The target is the UPF0179 protein Msm_0285 from Methanobrevibacter smithii.

Target sequence: MITLIGKDLAKKGNEFIFYGSVDECENCRFKASCVDSLEKNRKYKIIDVRDNEQKCPVHAENTVIPVEVDRSNITLLSSSKSIFEGSTFSYESADCDEECEYYDYCFPEGLVDGDKCIVLKNHGKHKGECKKGYKLNKLTLGFVI

Starting nanobody, numbered sequentially along its chain: QLQLVESGGGLVQPGGSLRLSCEASGFTLSDNMNGWYRQAPGKQRELVAFISTSGSTNYADSVKGRFTISRDNAKNTVYLQMNSLRPEDTAIYYCATYIEDEYNPAEVYSYWGKGTPVTVSS

Predicted complex (target, then binder):
């Protein structure tokens, strides 16, 4: 899919979280190709960079560049029972304490409850102890959609 | 250099069949998971079929019983046999594979072919 991103971020291989549009975007002539092409709170990876600059008041240096993106695969510690390669499930975040030392590994940015995931890799059981008693596996997820 | 090249797409009437092929070069396809995705105009890319390293398969509900994913390891090729085609199967079909980084297996790279168009029209 195609979007516009700030010049300083427009590099093949870079990843970003799309946090949504701001008020200036609602009347922008590029809205359909910039903000409407992405889903809020999902992670994207830049796979190709186009070379034509455009003006934008939101991004650094008021400059955006067209890029081609795909949704990033997400690696996390997961309590999902769907753990075999090719298994699909709807993501549901567990109830957990933000003070847990593994919190950021269990709750990476880029996943939203209800996202339909596919298990790409199971890296094995998590060796650390979960204070909530969850059985955690380190998974890399792709997406059905 | 790693490459995936799809072929076998085309124009077909409803009820017809097509067989898509995806040939890999630069790596061994059977060491990795493989999938077929499709993207219709104005829609998001969606998973169609998936085959694991062990040969286990999974299908989207919309294609179950009509489509079959298979792999020929000697030809380093994954196939999608599409039977009983419907107009709603019209899309660009993409082959995908997922390869772990050599040094950090928590990083899994996605590789995509350029796609092969399929049109189902009377």
């Amino acid at each position: 899919m195609i979007t516009l991103i700030g010049k300083d971020l427009a590099k093949k291989g870079n990843e970003f979280i799309f946090y949504g549009s701001v008020d200036e975007c609602e009347n922008c002539r590029f809205k359909a190709s910039c903000v409407d092409s992405l889903e809020k709170n999902r992670k994207y990876k830049i796979i190709d960079v186009r070379d034509n600059e455009q003006k934008c008041p939101v991004h650094a240096e008021n400059t955006v560049i067209p890029v081609e993106v795909d949704r990033s695969n997400i690696t996390l510690l997961s309590s999902s029972k769907s753990i075999f390669e090719g298994s699909t499930f709807s993501y549901e975040s567990a109830d957990c304490d933000e003070e847990c030392e593994y919190y950021d590994y269990c709750f990476p940015e880029g996943l939203v409850d209800g996202d339909k995931c596919i298990v790409l890799k199971n890296h094995g059981k998590h060796k650390g102890e979960c204070k909530k008693g969850y059985k955690l596996n380190k998974l890399t997820l792709g997406f059905v959609i | 250099q790693l490459q995936l090249v799809e072929s076998g797409g085309g124009l077909v009437q409803p009820g017809g069949s097509l067989r898509l092929s995806c040939e890999a070069s630069g790596f061994t396809l059977s060491d990795n998971m493989n999938g077929w995705y499709r993207q219709a105009p104005g829609k998001q890319r969606e998973l169609v079929a998936f085959i694991s390293t062990s040969g286990s398969t999974n299908y989207a509900d919309s294609v179950k019983g009509r489509f079959t994913i298979s792999r020929d390891n000697a030809k380093n090729t994954v196939y999608l046999q599409m039977n009983s085609l419907r107009p709603e199967d019209t899309a660009i079909y993409y082959c995908a594979t997922y390869i772990e980084d050599e040094y950090n297996p928590a990083e899994v790279y996605s590789y995509w072919g350029k796609g092969t168009p399929v049109t189902v029209s009377s």

Every structure and every change in binding described here comes from computation, not measurement.

What happens with Asn58Ser, which shortens a CDR2 side chain that hydrogen-bonds to the backbone of the target's Gly86? Predicted binding stays about the same, so the starting nanobody remains the current lead. Serine makes the same hydrogen bond, which suggests that either small polar residue can do this job.

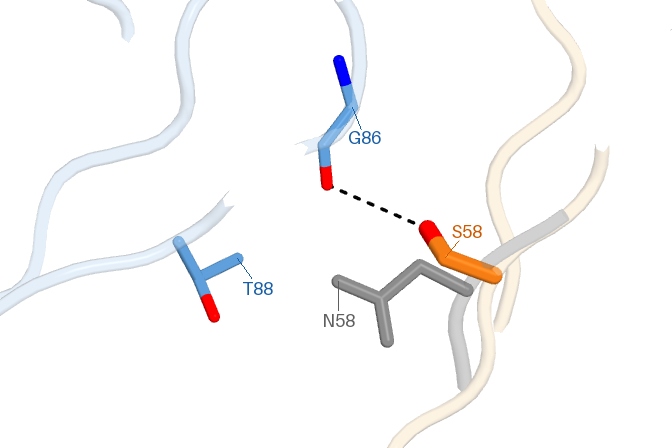
Asn58Ser beside the target's Gly86 and Thr88, with the old side chain in gray, the new one in orange and target residues in blue. The close-ups each come from a single predicted structure, whose polar contacts are dashed; the text goes by what most predictions agree on, which may be fewer bonds.

In CDR3, Ser110 hydrogen-bonds to the target's Asn73. How does Ser110His fare? The design comes out far behind in the prediction and is set aside. The model finds no reliable placement for the nanobody, so there are no new contacts to interpret. The ring may need more room than this position offers.

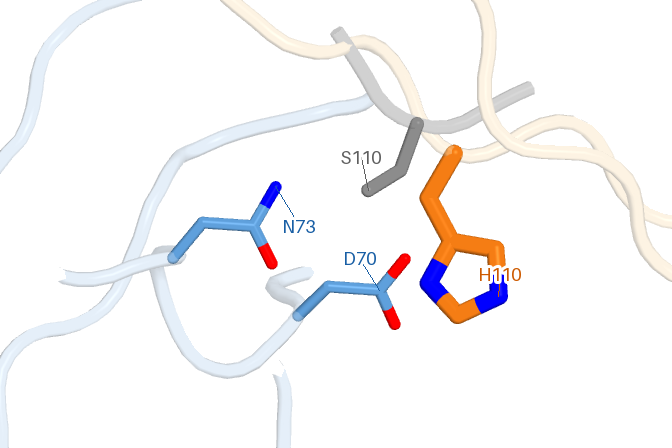
Ser110His with the target's Asp70 and Asn73.

Tyr98, also in CDR3, rests against the target's Leu120. What does Tyr98Trp do? This design is predicted to bind more tightly and becomes the current lead. Tryptophan lies against the same leucine, and the binder's Thr53 gains a backbone hydrogen bond to the target's Glu85. A broader aromatic face plausibly covers more of the nonpolar leucine.

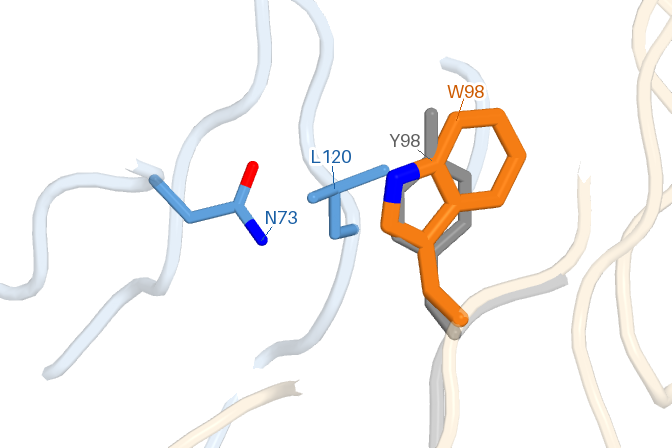
Tyr98Trp near the target's Asn73 and Leu120.

What if Trp98Met replaces that ring on the target's Leu120 with a flexible nonpolar chain? Predicted binding is far weaker, and tryptophan stays. No dependable complex emerges. Since methionine is also hydrophobic, the position may need the flat, rigid shape of a ring.

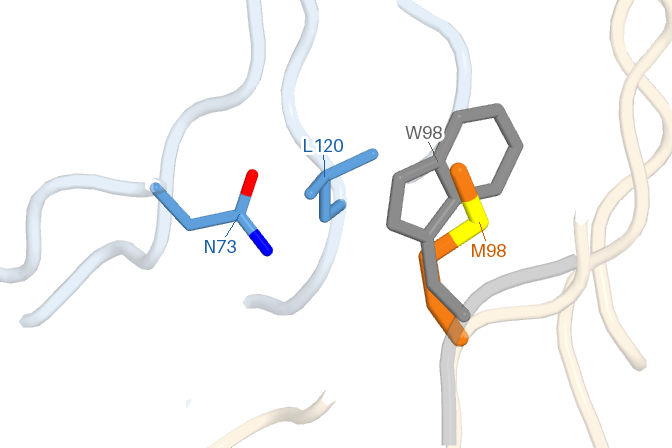
Trp98Met near the target's Asn73 and Leu120.

Ala106 in CDR3 uses its backbone to hydrogen-bond to the target's Thr75. Does removing its methyl group, with Ala106Gly, matter? The prediction puts the design about level with the current lead, which keeps alanine. The bond to Thr75 survives, as expected of one that needs no side chain. Elsewhere, the binder's Glu100 gains a hydrogen bond to the target's His123, while its Ser52 and Thr53 lose contact with the target's Glu85.

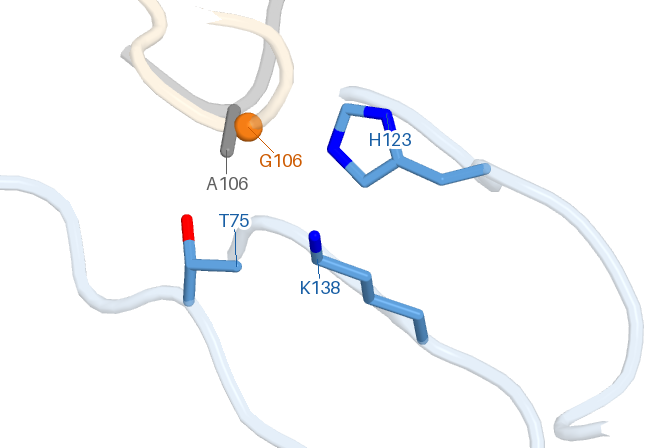
Ala106Gly among the target's Thr75, His123 and Lys138.

And what of Ala106Asp, which puts a negative charge at the same spot by the target's Thr75? It comes out slightly ahead in the prediction and is carried forward. Aspartate keeps the backbone bond, leans against Thr75 and forms a salt bridge with the target's Lys138. Pairing with that positive charge is the likely benefit.

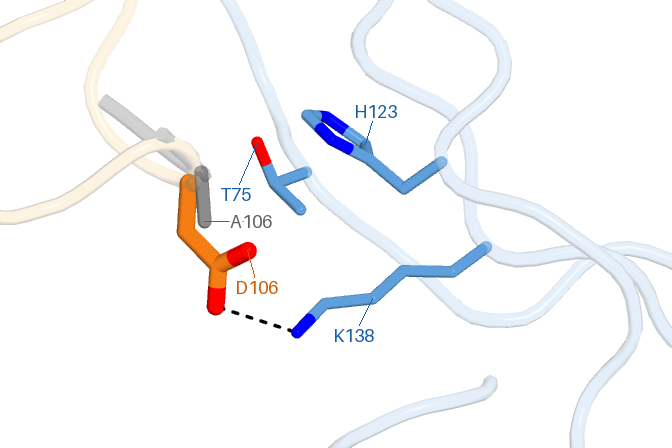
Ala106Asp among the target's Thr75, His123 and Lys138.

Phe50 in CDR2 lies across the target's Gly86 and Ile118. How does Phe50His compare? It is predicted to bind more weakly, so phenylalanine stays. Histidine touches Ile118 but no longer Gly86. Among other shifts, the binder loses the Thr53 hydrogen bond to the target's Glu85 and the Glu100 salt bridge to the target's Lys121. A smaller, more polar ring probably covers this nonpolar patch less well.

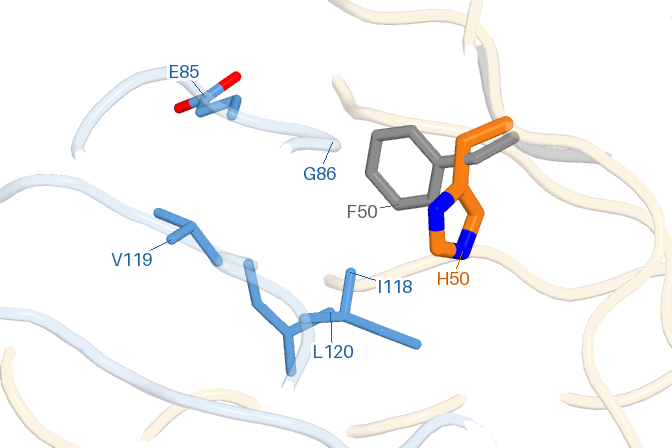
Phe50His with the target's Glu85, Gly86, Ile118, Val119 and Leu120.

What follows when Trp98Glu puts an acid where the binder's ring meets the target's Leu120? The design falls far behind in the prediction and is dropped. Its placement on the target is too uncertain to read. A leucine offers a carboxylate no compensation for leaving water, which may explain the loss.

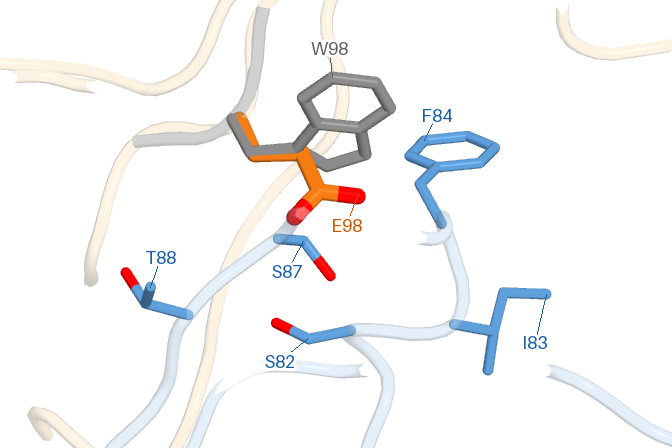
Trp98Glu, with the old binder laid onto the new pose, near the target's Ser82, Ile83, Phe84, Ser87 and Thr88.

The binder's Ser110 still hydrogen-bonds to the target's Asn73. What about Ser110Tyr, which carries its hydroxyl on a ring? Binding is predicted to be much weaker, and serine is retained. The model cannot settle on a trustworthy complex. Taken with histidine, this points to a poor tolerance for bulk here.

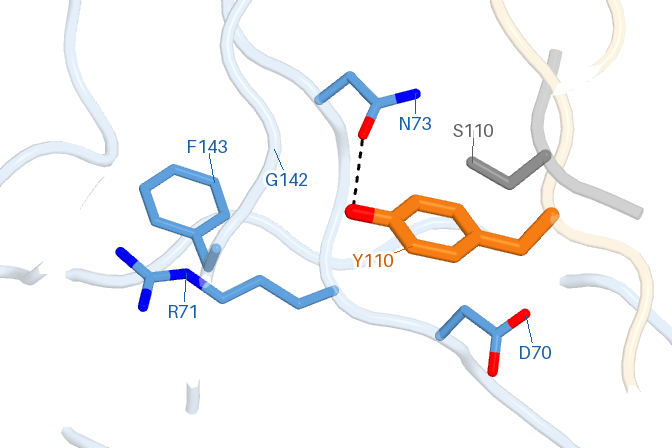
Ser110Tyr with the target's Asp70, Arg71, Asn73, Gly142 and Phe143.

How do three CDR3 mutations, Trp98His, Glu100Gln and Tyr109His, fare together? Beforehand, Trp98 rests on the target's Leu120, Glu100 forms a salt bridge with its Lys121, and Tyr109 only grazes its Lys45 and Asn73. The combination comes out slightly ahead in the prediction and becomes the current lead. His98 keeps a ring on Leu120, Gln100 gives up the salt bridge, and His109 hydrogen-bonds to Lys45. Other contacts shift too, with the binder's Tyr37 losing its bond to the backbone of the target's Phe143. The new bond to Lys45 may help offset the losses, but no single mutation can be credited.

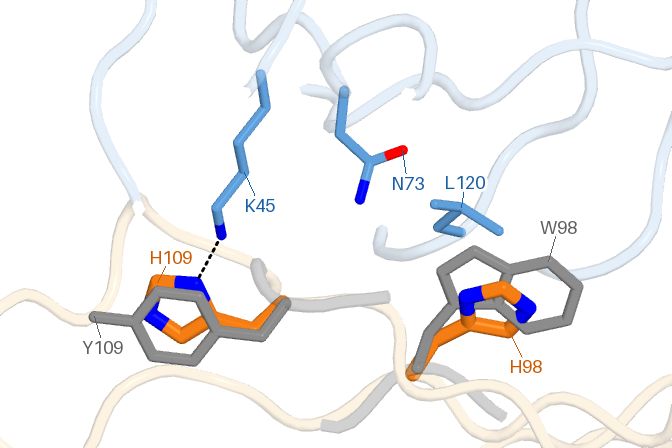
Trp98His and Tyr109His with the target's Lys45, Asn73 and Leu120.

What does Ser110Asn do, offering the target's Asn73 an amide in place of the serine hydroxyl? The design is predicted to bind slightly more tightly and takes over as the current lead. Asparagine hydrogen-bonds to both Asn73 and Asp70 of the target, and the binder's framework residue Trp112 also bonds to Asp70. A compact amide seems able to reach a second partner without crowding the site.

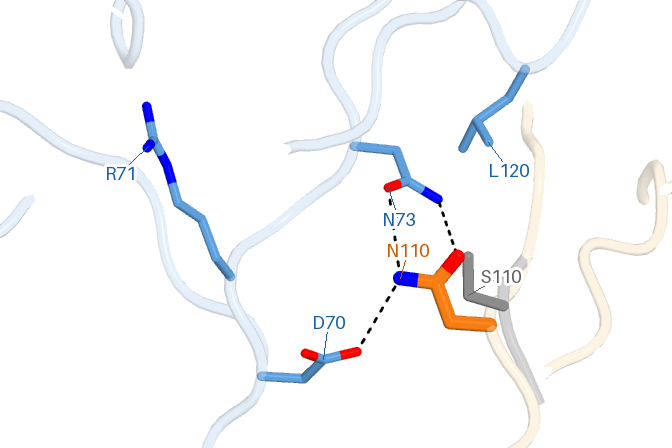
Ser110Asn with the target's Asp70, Arg71, Asn73 and Leu120.

Ser52 in CDR2 just brushes the target's Glu85. Does the extra methyl of Ser52Thr change anything? Predicted binding is essentially unchanged, and serine stays. Threonine makes only glancing contact with the target's Glu85 and Gly86, so the methyl probably finds little to cover.

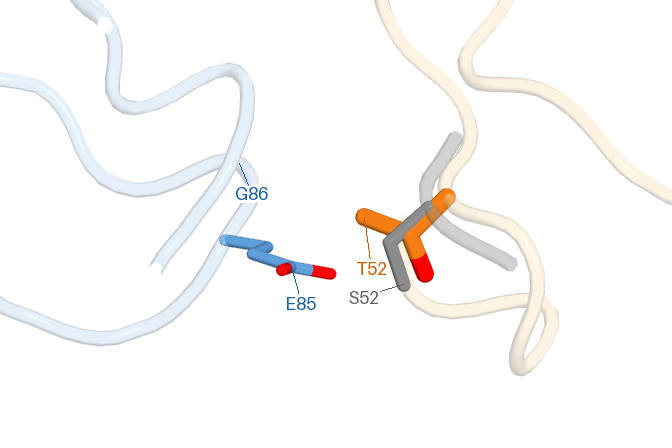
Ser52Thr beside the target's Glu85 and Gly86.

Met33 in CDR1 lies against the target's Glu85 and Leu120. What is the effect of Met33Pro? It edges ahead in the prediction and is kept. Proline touches only Glu85, but the binder's Thr53 regains backbone and side-chain hydrogen bonds to that glutamate, and its Gln100 settles against the target's Lys121. Proline restricts the backbone, so it may help by positioning the neighboring loops.

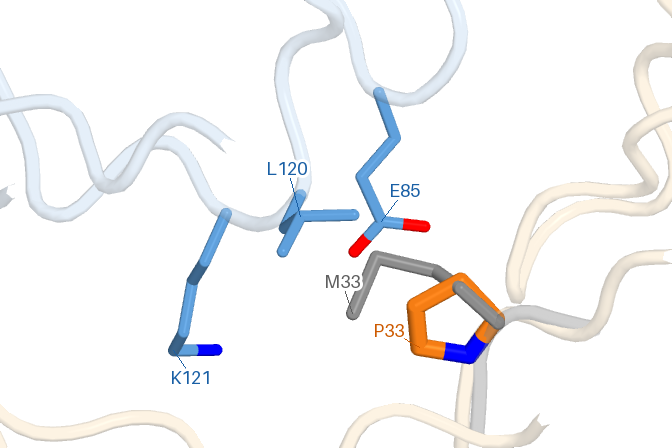
Met33Pro with the target's Glu85, Leu120 and Lys121.

With the binder's Asn110 now bridging the target's Asp70 and Asn73, how does Asn110His turn out? It is predicted to bind far more weakly, and asparagine remains. Histidine bonds to Asn73 alone. The binder also loses the salt bridge from framework Arg45 to Asp70, and the contact from Pro33 to the target's Glu85. The ring may disturb the polar network around Asp70, in keeping with the earlier results for large residues here.

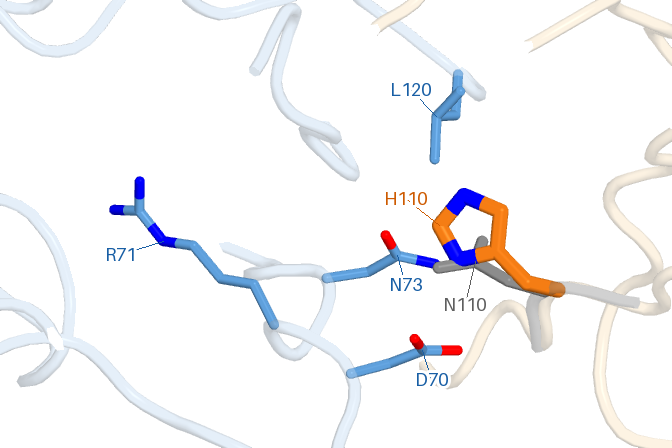
Asn110His with the target's Asp70, Arg71, Asn73 and Leu120.

In the current lead, Ser52 sits against the target's Glu85. What does Ser52His bring? The design comes out behind in the prediction and is not kept. Histidine touches Glu85 and hydrogen-bonds to it, but the binder's Thr53 loses both bonds to that residue and Pro33 loses its contact. The new bond apparently comes at the cost of a better arrangement.

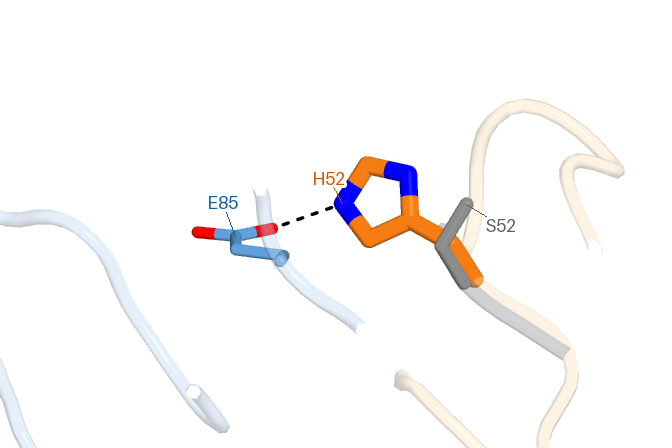
Ser52His beside the target's Glu85.

What if Asn110Ser restores serine where the binder's asparagine bonds to the target's Asp70 and Asn73? The two designs are about even in the prediction, so the current lead stands. Serine bonds only to Asn73. The binder also loses the Trp112 bond to Asp70 and the Glu107 salt bridge to the target's Lys45, while its Pro105 gains a backbone bond to the target's His123. Asparagine's earlier advantage therefore looks small and may depend on the surrounding sequence.

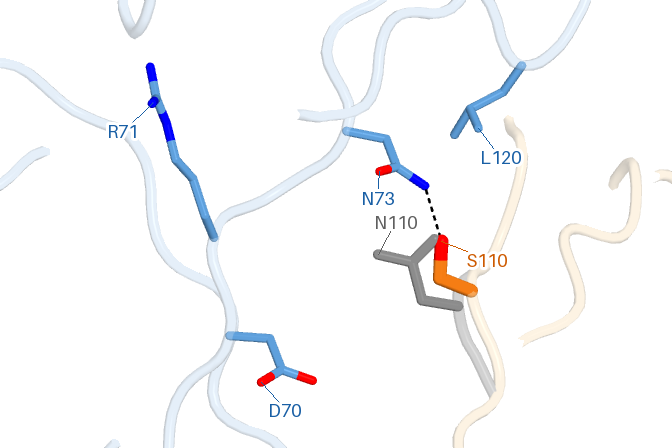
Asn110Ser with the target's Asp70, Arg71, Asn73 and Leu120.

How does a design combining Pro33Asn, Ser52Asn and Asn110Leu fare? The binder's Pro33 and Ser52 both rest on the target's Glu85, while Asn110 bonds to the target's Asp70 and Asn73. The prediction places it far behind, and none of the mutations is kept. Asn33 hydrogen-bonds to Glu85 and the backbone of the target's Leu120, Asn52 hardly reaches Glu85, and Leu110 trades the polar partners for contact with Leu120. In the framework, Arg45 shifts from the target's Asp70 to its Ile145, and Leu47 lets go of the target's Val144. Leucine at 110 is a plausible cause, though its effect cannot be separated from the other two.

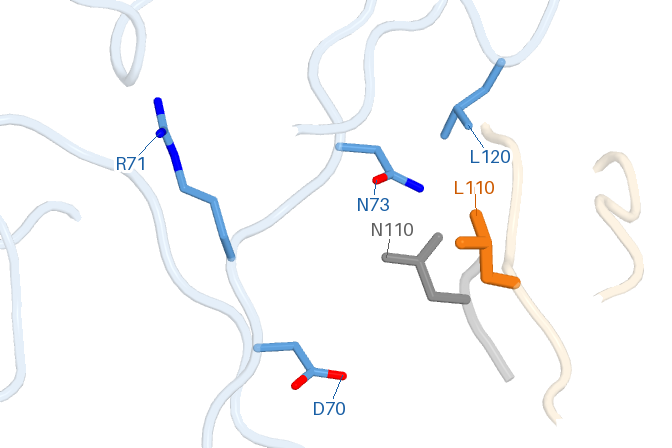
Asn110Leu with the target's Asp70, Arg71, Asn73 and Leu120.

The binder's His98 lies on the target's Leu120. What happens when His98Tyr brings back the original ring? Predicted binding holds about steady, and histidine stays. Tyrosine rests on the same leucine. Among other shifts, the binder's Tyr37 regains its bond to the target's Phe143 backbone, while Arg45 loses its salt bridge to the target's Asp70. Having a ring here seems to matter more than which of these two it is.

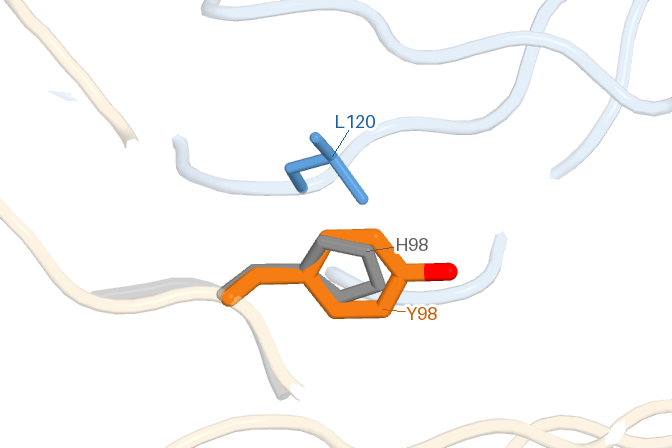
His98Tyr beside the target's Leu120.

What comes of Asn58Tyr, Gln100Thr and Val108Met together? In the current lead, Asn58 bonds to the target's Gly86 backbone and Gln100 touches its Lys121. Val108, in CDR3, rests on the target's Lys121 and Thr140 and makes a backbone bond to its Asn73. The design is predicted to bind more weakly and is set aside. Tyr58 exchanges its hydrogen bond for contact with the target's Thr88 and Ile118, Thr100 bonds to Lys121, and Met108 adds the target's Leu120 to valine's contacts. However, the binder's Pro33 and Thr53 lose their hold on the target's Glu85. That may outweigh the gains, but the responsible mutation is unknown.

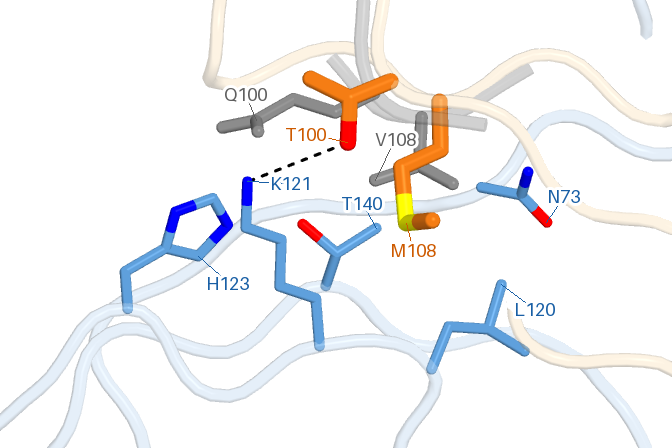
Val108Met and Gln100Thr with the target's Asn73, Leu120, Lys121, His123 and Thr140.

The best design overall is the one that becomes the current lead with Met33Pro. It differs from the starting nanobody by Met33Pro, Tyr98His, Glu100Gln, Ala106Asp, Tyr109His and Ser110Asn, and it is predicted to bind far more tightly, with a confidently modelled interface.

Final sequence: QLQLVESGGGLVQPGGSLRLSCEASGFTLSDNPNGWYRQAPGKQRELVAFISTSGSTNYADSVKGRFTISRDNAKNTVYLQMNSLRPEDTAIYYCATHIQDEYNPDEVHNYWGKGTPVTVSS

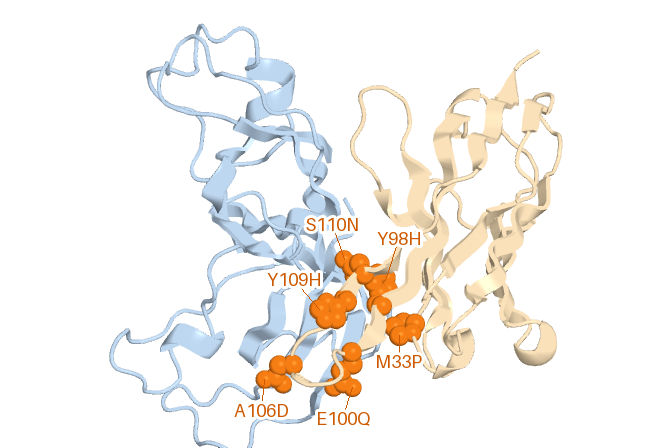
The whole final complex, with the target in pale blue, the binder in pale orange and the side chains that differ from the start as orange spheres.

What, then, does this target want from a binder? The predictions favor an aromatic ring at binder position 98, against the target's Leu120. Tyrosine, histidine and tryptophan all serve, with tryptophan ahead of tyrosine in their direct comparison. At position 110 they favor a small polar residue, serine or asparagine, bonded to the target's Asn73. Phenylalanine is preferred to histidine at position 50, over the target's Gly86 and Ile118, and either asparagine or serine at 58 can bond to the Gly86 backbone.

Smaller predicted gains come from aspartate at binder position 106, opposite the target's Lys138, and from proline at 33. A small residue at 52 appears to leave the binder's Thr53 room to bond to the target's Glu85. The modelled interface also rests on backbone bonds from the binder's Leu47, Asp106 and Val108 to the target's Val144, Thr75 and Asn73, respectively. The binder's Glu107 and His109 meet the target's Lys45, and its Arg45 and Trp112 meet the target's Asp70, though none of these four is tested alone.

The predictions argue against methionine or glutamate at binder position 98, bulky residues at 110, and histidine at 50 or 52. They also disfavor designs that add new contacts while breaking up the existing networks around the target's Glu85 and Asp70.